A helical minibinder for a bacterial heme-binding protein

The target was a bacterial heme-binding protein, or possibly one domain of it. The site lay across two of its helices and an adjoining stretch of strand and loop, a surface where acidic side chains mingled with small and nonpolar ones.

Target sequence: MSGTPPLGLETARQISHRVLDWGEEHETGALTVAVLDTGGHPIVVERSDGSEFLRIDICIGKAWGALGMGVPGRLLAEKAAHAPHFVAALSAASHGRMVPVPGGVLVRRDGEIIGAVGVSGDTSDVDEEAAIDAVEGAGLQADFGQVEEWRRP

The starting binder, 93 residues long, met this site with two helices. Its sequence was: SEERKELEEEIRRIKQFLKKLYKERKKILKEIAKIWKDFERKMKEAEGKSEEEREKIEKEYRKKMKEERPKFWDVSRKIFEALEMLAKLEAQQ

Folding the sequences together gives this model.
Amino acid sequence: MSGTPPLGLETARQISHRVLDWGEEHETGALTVAVLDTGGHPIVVERSDGSEFLRIDICIGKAWGALGMGVPGRLLAEKAAHAPHFVAALSAASHGRMVPVPGGVLVRRDGEIIGAVGVSGDTSDVDEEAAIDAVEGAGLQADFGQVEEWRRP
Amino acid sequence: SEERKELEEEIRRIKQFLKKLYKERKKILKEIAKIWKDFERKMKEAEGKSEEEREKIEKEYRKKMKEERPKFWDVSRKIFEALEMLAKLEAQQ
């Protein structure tokens, strides 16, 4: 754990609001967003009107899986596409808490992971884009796979 | 058998294609990293400056990313599709 300031409630709310605003501006499906701290615990969860309640679990699982593996959901999805038995084992080990698809991004400050954002409500690419925009709008780096390549075969 | 040999060749071609796609994505990601580092530096230099000046830096960043980020998604979609096909073919072995 670095001495970098943790992701606080005020910043988490800013990120969450930007996700939902972005979805309305771009006429996406109804989005749900979760912002998690480094311990994988939700700081903020917001579900826009019309977003299915299961999307709460999905967006939390996207962010949680990214934090738990230290890689964003897009890279987890690629691992799942190529090595489904490995990802199934991870799902079993995590008691089903991991959702390994795009739409979970890591939040970084000065290179250090300080949390994660998960979005659900449209296609995985759209969910990811909403998360990236919101994190960057808060002055933080969104890690969607550009920081480190997945290193395991 | 000829069927097994054809399957092994298809797997080889997909693996070669994936190699090219990963190389392409690495190049795109390096460019994205440069754009982010430039943005981060400019925003740090603009601490204490007007909101108008910071907004100008953010707009420049988003303009550059609007060109590059779609390339990342395009190549990533191809990678995902190729990985799915590879897994399907390898399951037939």
């Amino acid at each position: 754990m670095s001495g970098t300031p943790p992701l606080g409630l005020e910043t988490a709310r800013q990120i969450s609001h930007r996700v939902l605003d972005w979805g309305e501006e771009h006429e996406t499906g109804a989005l749900t967003v979760a912002v998690l701290d480094t311990g994988g615990h939700p700081i903020v969860v917001e579900r826009s009107d019309g977003s299915e309640f299961l999307r709460i679990d999905i967006c939390i699982g996207k962010a949680w899986g990214a934090l738990g593996m230290g890689v964003p959901g897009r890279l987890l999805a690629e691992k799942a596409a190529h090595a489904p038995h490995f990802v199934a084992a991870l799902s079993a080990a995590s008691h089903g808490r991991m959702v390994p698809v795009p739409g979970g991004v890591l939040v970084r400050r000065d290179g250090e992971i300080i949390g994660a954002v998960g979005v659900s409500g449209d296609t995985s690419d759209v969910d990811e884009e909403a998360a990236i925009d919101a994190v960057e709008g808060a002055g933080l780096q969104a890690d969607f796979g550009q920081v480190e390549e997945w290193r395991r075969p | 058998s000829e069927e097994r040999k054809e399957l092994e060749e298809e797997i080889r071609r997909i693996k070669q294609f994936l190699k090219k796609l990963y190389k392409e994505r690495k190049k795109i990601l390096k460019e994205i990293a440069k754009i982010w580092k430039d943005f981060e530096r400019k925003m740090k230099e603009a601490e204490g400056k007007s909101e108008e000046e910071r907004e100008k830096i953010e707009k420049e960043y988003r303009k550059k990313m609007k060109e590059e980020r779609p390339k990342f998604w395009d190549v990533s979609r191809k990678i995902f599709e190729a990985l799915e096909m590879l897994a399907k073919l390898e399951a037939q072995q």

Every structure and binding effect described here is a computed prediction, and nothing was measured. In each round, mutations were made in the parent sequence, meaning the best binder up to that point, and the variant was compared with that parent.

1. Mutating Arg25 to Tyr, in the binder's first helix, was predicted to impair binding severely. The arginine had formed a salt bridge with target Glu78, and the tyrosine variant could not be placed on the target with confidence. Tyrosine can donate a hydrogen bond but has no positive charge to offer a carboxylate, which may explain the loss. The parent was retained.

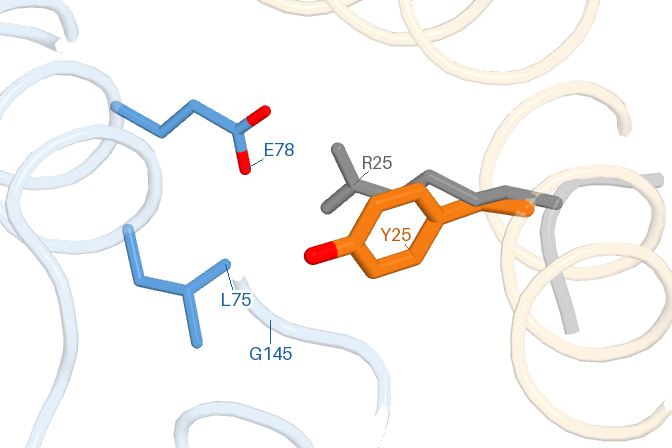
Arg25 to Tyr, overlaid on the parent's pose near target Leu75, Glu78 and Gly145, with the old side chain gray, the new one orange and target residues blue. Each close-up shows one of several predicted models, with close polar atoms joined by dashes; the discussion ignores those that don't recur across predictions.

2. With Arg69 to Lys, in the second helix, the modelled interaction became far weaker. Arg69 had rested against target Ile132 while pairing with Glu136, whereas the variant had no reliable docking arrangement and was dropped. Since lysine preserved the charge, the site probably also depended on arginine's reach and its flat guanidinium group, which can donate hydrogen bonds in several directions.

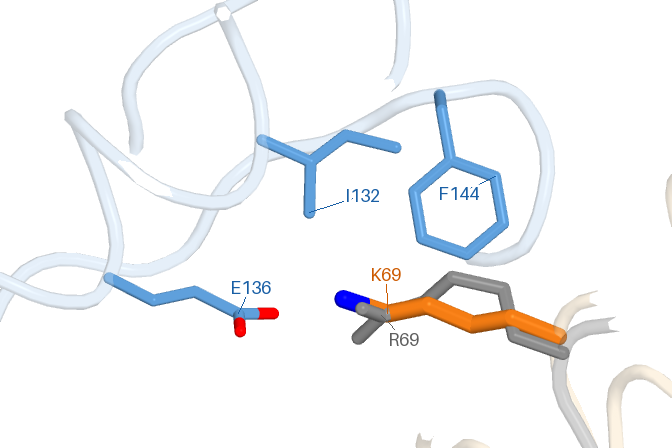
Arg69 to Lys, overlaid on the parent's pose beside target Ile132, Glu136 and Phe144.

3. Leu83 to Pro, late in the second helix, was expected to hurt binding. Leucine had lain against target Glu78, Ala81 and His82; proline no longer reached Glu78. Contacts shifted elsewhere too: binder Ile79 gained a backbone hydrogen bond to target His82, while the first helix lost some packing. Proline is short and lacks the amide hydrogen a helix needs, so both poorer coverage and local distortion were plausible causes. Leu83 stayed.

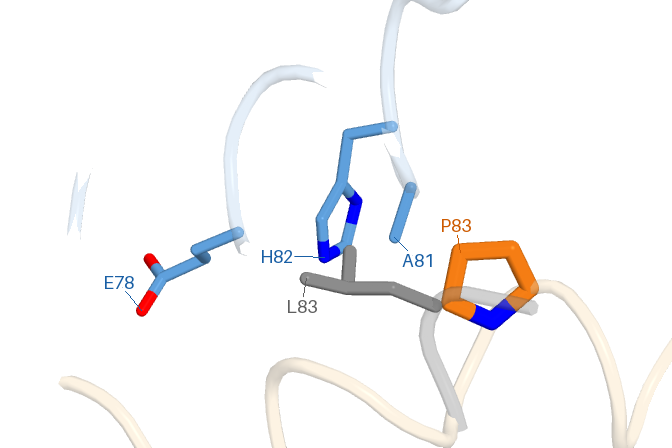
Leu83 to Pro, with target Glu78, Ala81 and His82.

4. The variant carrying Arg25 to Ile was predicted to bind far worse. Isoleucine could not replace the salt bridge to target Glu78, and no trustworthy complex emerged. A branched hydrocarbon apparently suited this acidic neighbour no better than an aromatic ring had, and the parent stood.

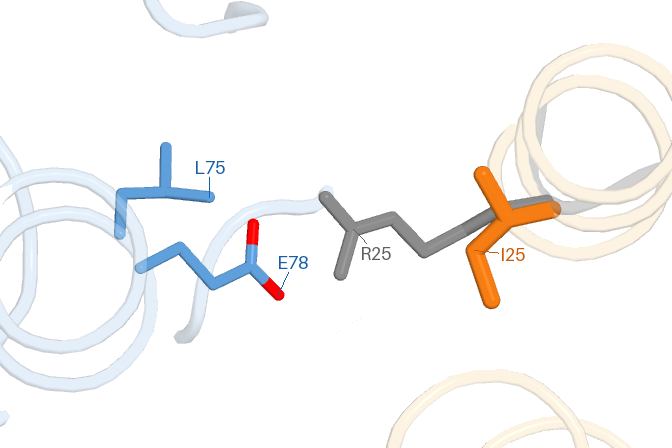
Arg25 to Ile, overlaid on the parent's pose near target Leu75 and Glu78.

5. Changing Ser76 to Tyr, in the second helix, greatly weakened the modelled interaction. The small serine had sat directly against target Arg74, and with tyrosine the binder's position became uncertain. A large ring may simply not have fitted where the two proteins approached so closely. The mutation was discarded.

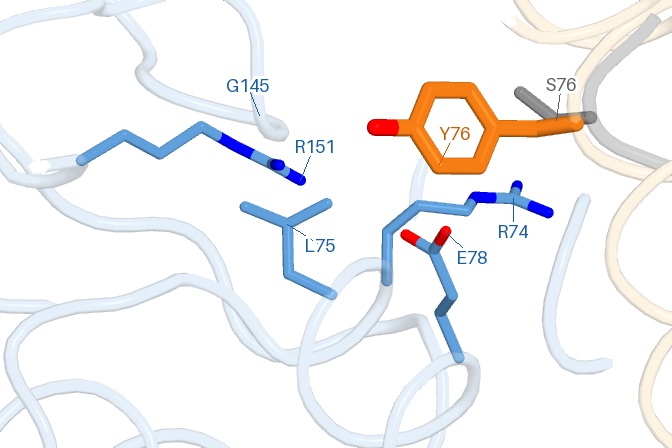
Ser76 to Tyr, with target Arg74, Leu75, Glu78, Gly145 and Arg151.

6. Arg25 to Glu was expected to hurt binding badly. It put a negative charge where arginine had paired with target Glu78, and again no dependable pose was found. Repulsion may have contributed, but the uncharged replacements had also failed, so removal of the arginine was the simplest common explanation. The parent was unchanged.

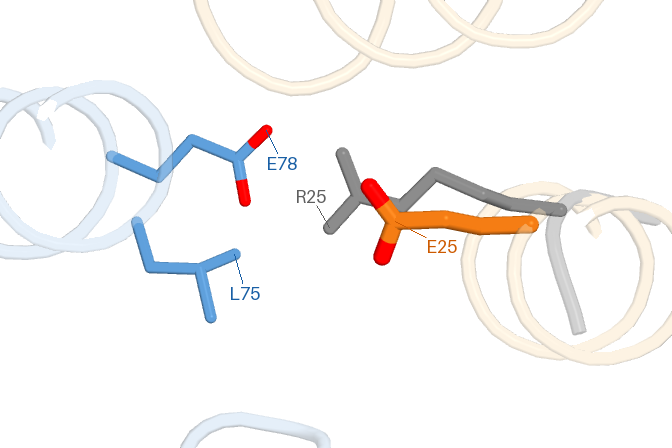
Arg25 to Glu, overlaid on the parent's pose near target Leu75 and Glu78.

7. Tyr61 to Phe, in the second helix, was predicted to improve binding. Tyrosine had both touched target Glu136 and hydrogen-bonded to it; phenylalanine kept only the packing. Binder Trp73 also gained contact with target Ile132, while binder Ile32 lost contact with target Gln146. These shifts did not clearly explain the gain, although the hydroxyl was evidently dispensable, perhaps because its bond barely repaid the cost of displacing water. This variant became the parent.

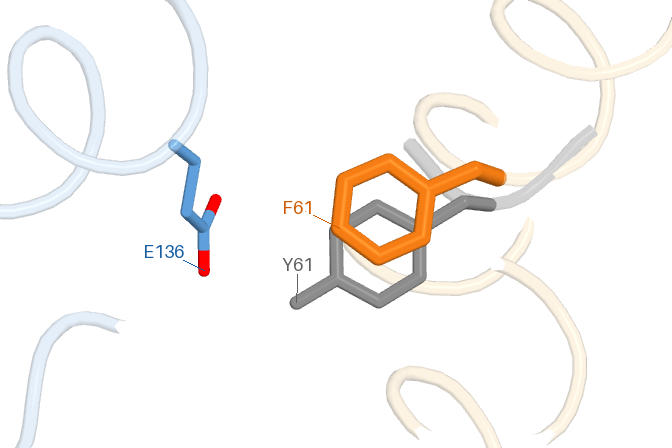
Tyr61 to Phe, beside target Glu136.

8. After Leu29 to Asn, in the first helix, the modelled interaction grew stronger. Leucine had covered target Gly145 and Gln146. Asparagine stayed against Gln146 and added a hydrogen bond to target Glu149, which also formed a salt bridge with binder Arg25. Some packing by binder Ile32 and Trp73 was lost, but a small amide seemed a better match for this polar loop than a hydrocarbon. Asn29 was carried forward.

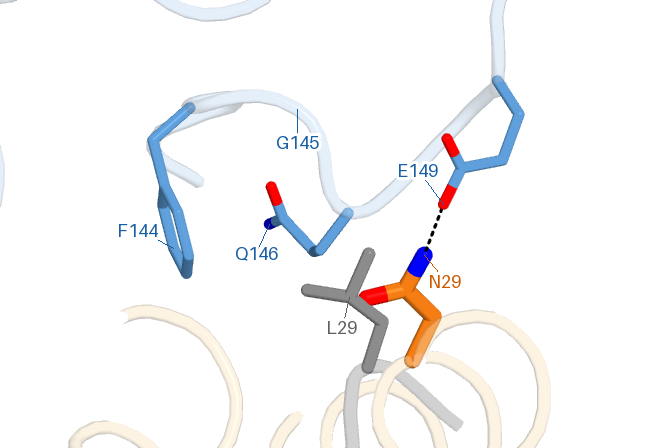
Leu29 to Asn, with target Phe144, Gly145, Gln146 and Glu149.

9. Trp73 to Arg and Glu84 to Ala, both in the second helix, were together expected to help binding. Tryptophan had hydrogen-bonded to target Glu128 and leaned on Glu129. Arginine formed salt bridges with both and with Asp125, despite coming near the target's positive Arg74, and binder Arg69 now paired with Glu129 too. Position 84 only grazed target Ala81 before and after. Charge complementarity with the acidic helix was a reasonable explanation, though neither mutation was tested alone. Both entered the parent.

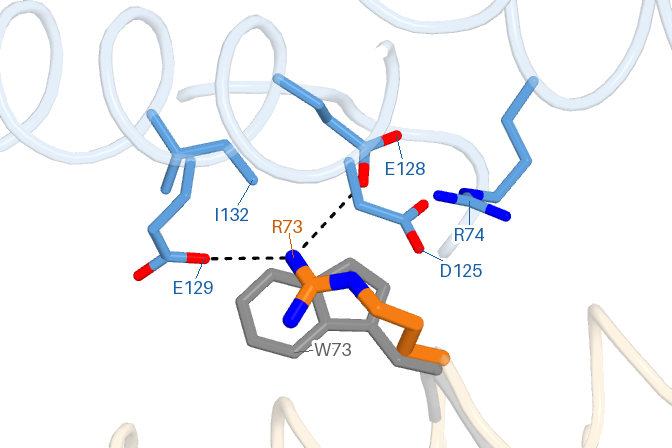
Trp73 to Arg, with target Arg74, Asp125, Glu128, Glu129 and Ile132.

10. Combining Glu31 to Lys in the first helix with Arg62 to Met in the second left predicted binding about the same. Position 31 had no lasting contact with the target in either form. Nor did Arg62 in this parent, whereas methionine settled against target Glu136. The added packing brought no evident benefit in this combination, and the pair was not adopted.

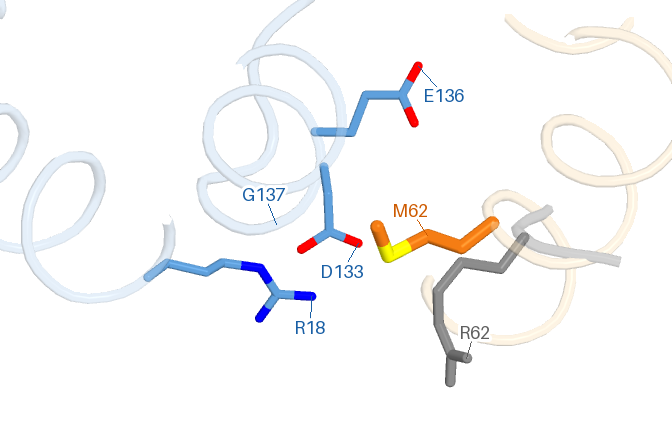
Arg62 to Met, with target Arg18, Asp133, Glu136 and Gly137.

11. Phe80 to Tyr, in the second helix, was expected neither to help nor to hurt. Both rings lay against target Ala77, Glu78 and Ala81, and the hydroxyl found no partner. The shared aromatic surface seemed to be what mattered, and the parent kept Phe80.

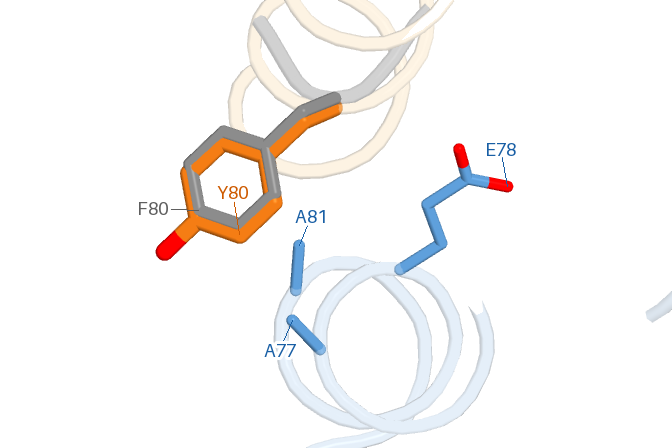
Phe80 to Tyr, against target Ala77, Glu78 and Ala81.

12. A variant with Phe39 to Tyr in the first helix, and Arg62 to Met and Met65 to Ser in the second, was predicted to bind better. Position 39 went from no stable contact to brushing target Gly139. Met62 lay across target Glu136 and Gly137, where the arginine had made no regular contact. Position 65 exchanged packing on target Phe144 for a hydrogen bond to Glu136. Elsewhere, binder Arg69 left Phe144 and paired with target Asp133, and binder Tyr22 met target Arg152. A better fit around Glu136 may have been responsible, but no single mutation could be credited, particularly as Met62 had brought no clear gain in round 10. All three were kept.

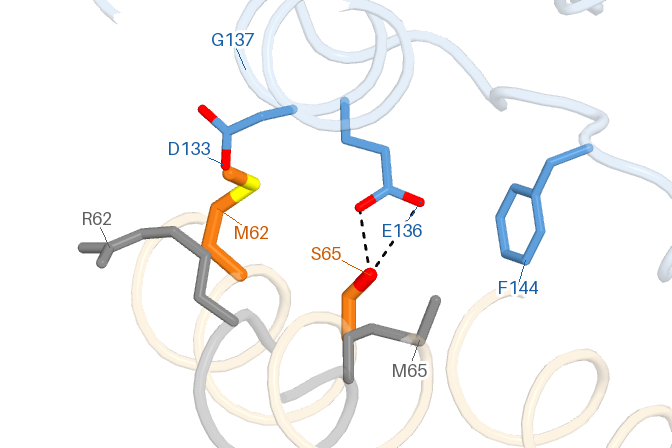
Arg62 to Met and Met65 to Ser, with target Asp133, Glu136, Gly137 and Phe144.

13. Asn29 to Gln together with Met62 to Tyr was predicted to impair binding. Glutamine kept asparagine's contact with target Gln146 and hydrogen-bonded to the Gly145 backbone and to Glu149, a bond Asn29 no longer made in this parent. Tyr62 abandoned target Glu136 and Gly137 to touch and hydrogen-bond with Asp133. Meanwhile, binder Tyr22, Phe72 and Ile79 lost packing on target Arg152, Arg74 and Glu78, respectively. The larger side chains may have bought their hydrogen bonds at the expense of overall fit, though their effects could not be separated. Neither was retained.

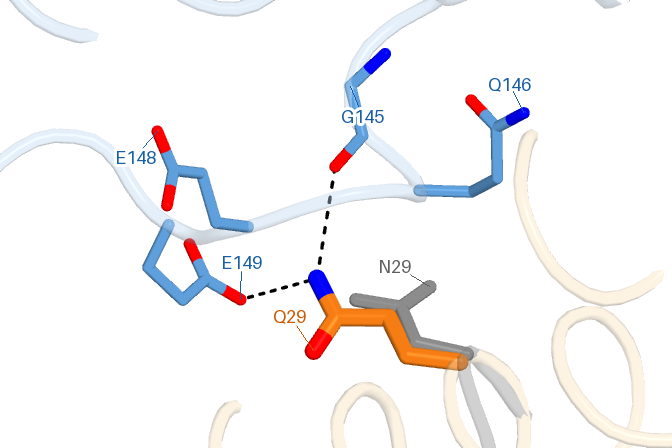
Asn29 to Gln, with target Gly145, Gln146, Glu148 and Glu149.

14. With Tyr39 to Glu and Glu40 to Gln in the first helix, and Phe72 to Leu in the second, the modelled interaction became much weaker. Glu39 gave up the light touch on target Gly139, while Gln40 removed a negative charge from beside target Asp110. Phe72 had spanned target Arg74, Phe144, Gly145 and Gln146, but leucine reached only Phe144, which binder Ile32 no longer touched. Losing the broad ring was a plausible cause, although the other mutations may have contributed. The parent was retained.

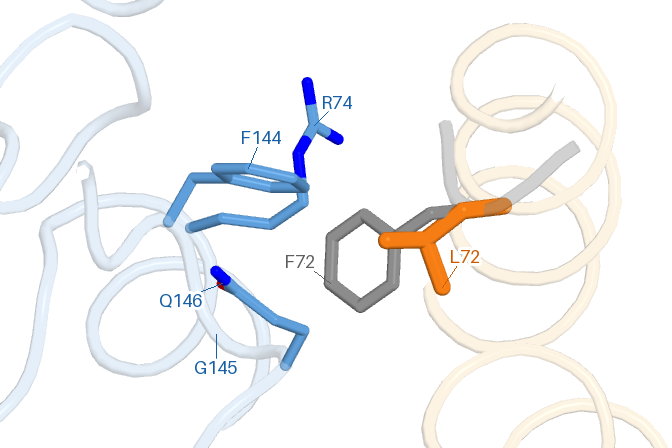
Phe72 to Leu, with target Arg74, Phe144, Gly145 and Gln146.

15. Reverting Asn29 to Leu was expected to hurt binding. Leucine touched target Gly145 as well as Gln146, but binder Ile32 and Phe72 both lost hold of Gln146, and binder Tyr22 lost target Arg152. This agreed with round 8. Because Asn29 lacked the Glu149 hydrogen bond in this parent, its advantage may have lain in letting its neighbours settle against the loop. Asparagine stayed.

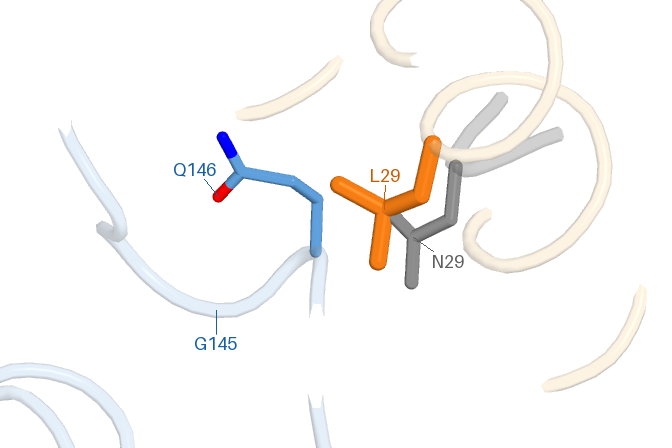
Asn29 to Leu, beside target Gly145 and Gln146.

16. Lys44 to Arg in the first helix and Ala84 to Thr in the second made no appreciable difference to the modelled interaction. Position 44 remained without a persistent target contact, and threonine skimmed target Ala81 just as alanine had. Binder Tyr22 lost contact with target Arg152 at no evident cost. Both positions appeared peripheral, and the mutations were not taken up.

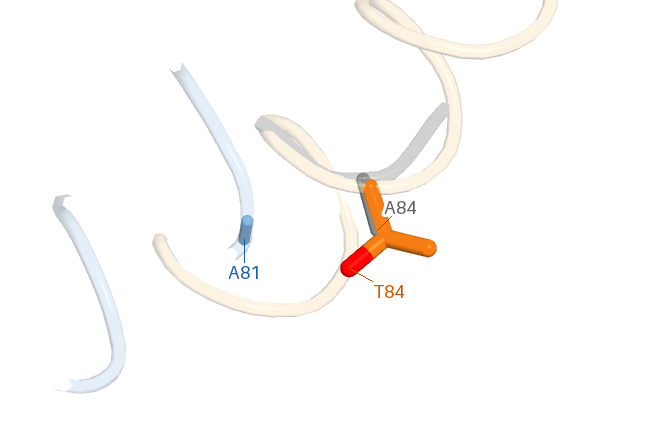
Ala84 to Thr, beside target Ala81.

The best design was therefore that of round 12, which had a confidently modelled interface and was predicted to bind far better than the starting binder. It carried Leu29 to Asn, Phe39 to Tyr, Tyr61 to Phe, Arg62 to Met, Met65 to Ser, Trp73 to Arg and Glu84 to Ala.

Final sequence: SEERKELEEEIRRIKQFLKKLYKERKKINKEIAKIWKDYERKMKEAEGKSEEEREKIEKEFMKKSKEERPKFRDVSRKIFEALAMLAKLEAQQ

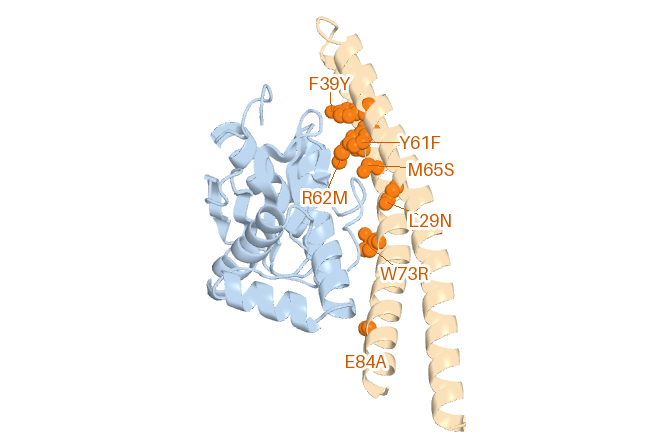
The final complex, with the target pale blue, the binder pale orange and side chains differing from the start shown as orange spheres.

The predictions favored a binder that met this target's acidic residues with positive charge. The clearest requirements were Arg25, facing target Glu78, and Arg69, which came to bridge target Glu129, Asp133 and Glu136. Binder Lys66, Arg73 and Arg77 extended this pairing to target Asp133, Glu129 and Asp125, respectively, though none was tested alone. Around target Glu136, the models preferred Phe61, accompanied by Met62 and Ser65, which were adopted as part of a group.

The predictions also favored close packing: a compact asparagine at binder position 29, and probably a broad aromatic ring at 72, against the target loop from Phe144 to Gln146; a small residue at 76 against target Arg74; and phenylalanine or tyrosine at 80, with leucine at 83, over the target helix from Ala77 to His82. Binder Ile32 and Trp36 supplied further packing but were never varied. The changes to avoid, on these predictions, were removing Arg25, substituting even lysine for Arg69, adding bulk at 76, placing proline at 83, and gaining hydrogen bonds at the cost of the surrounding fit.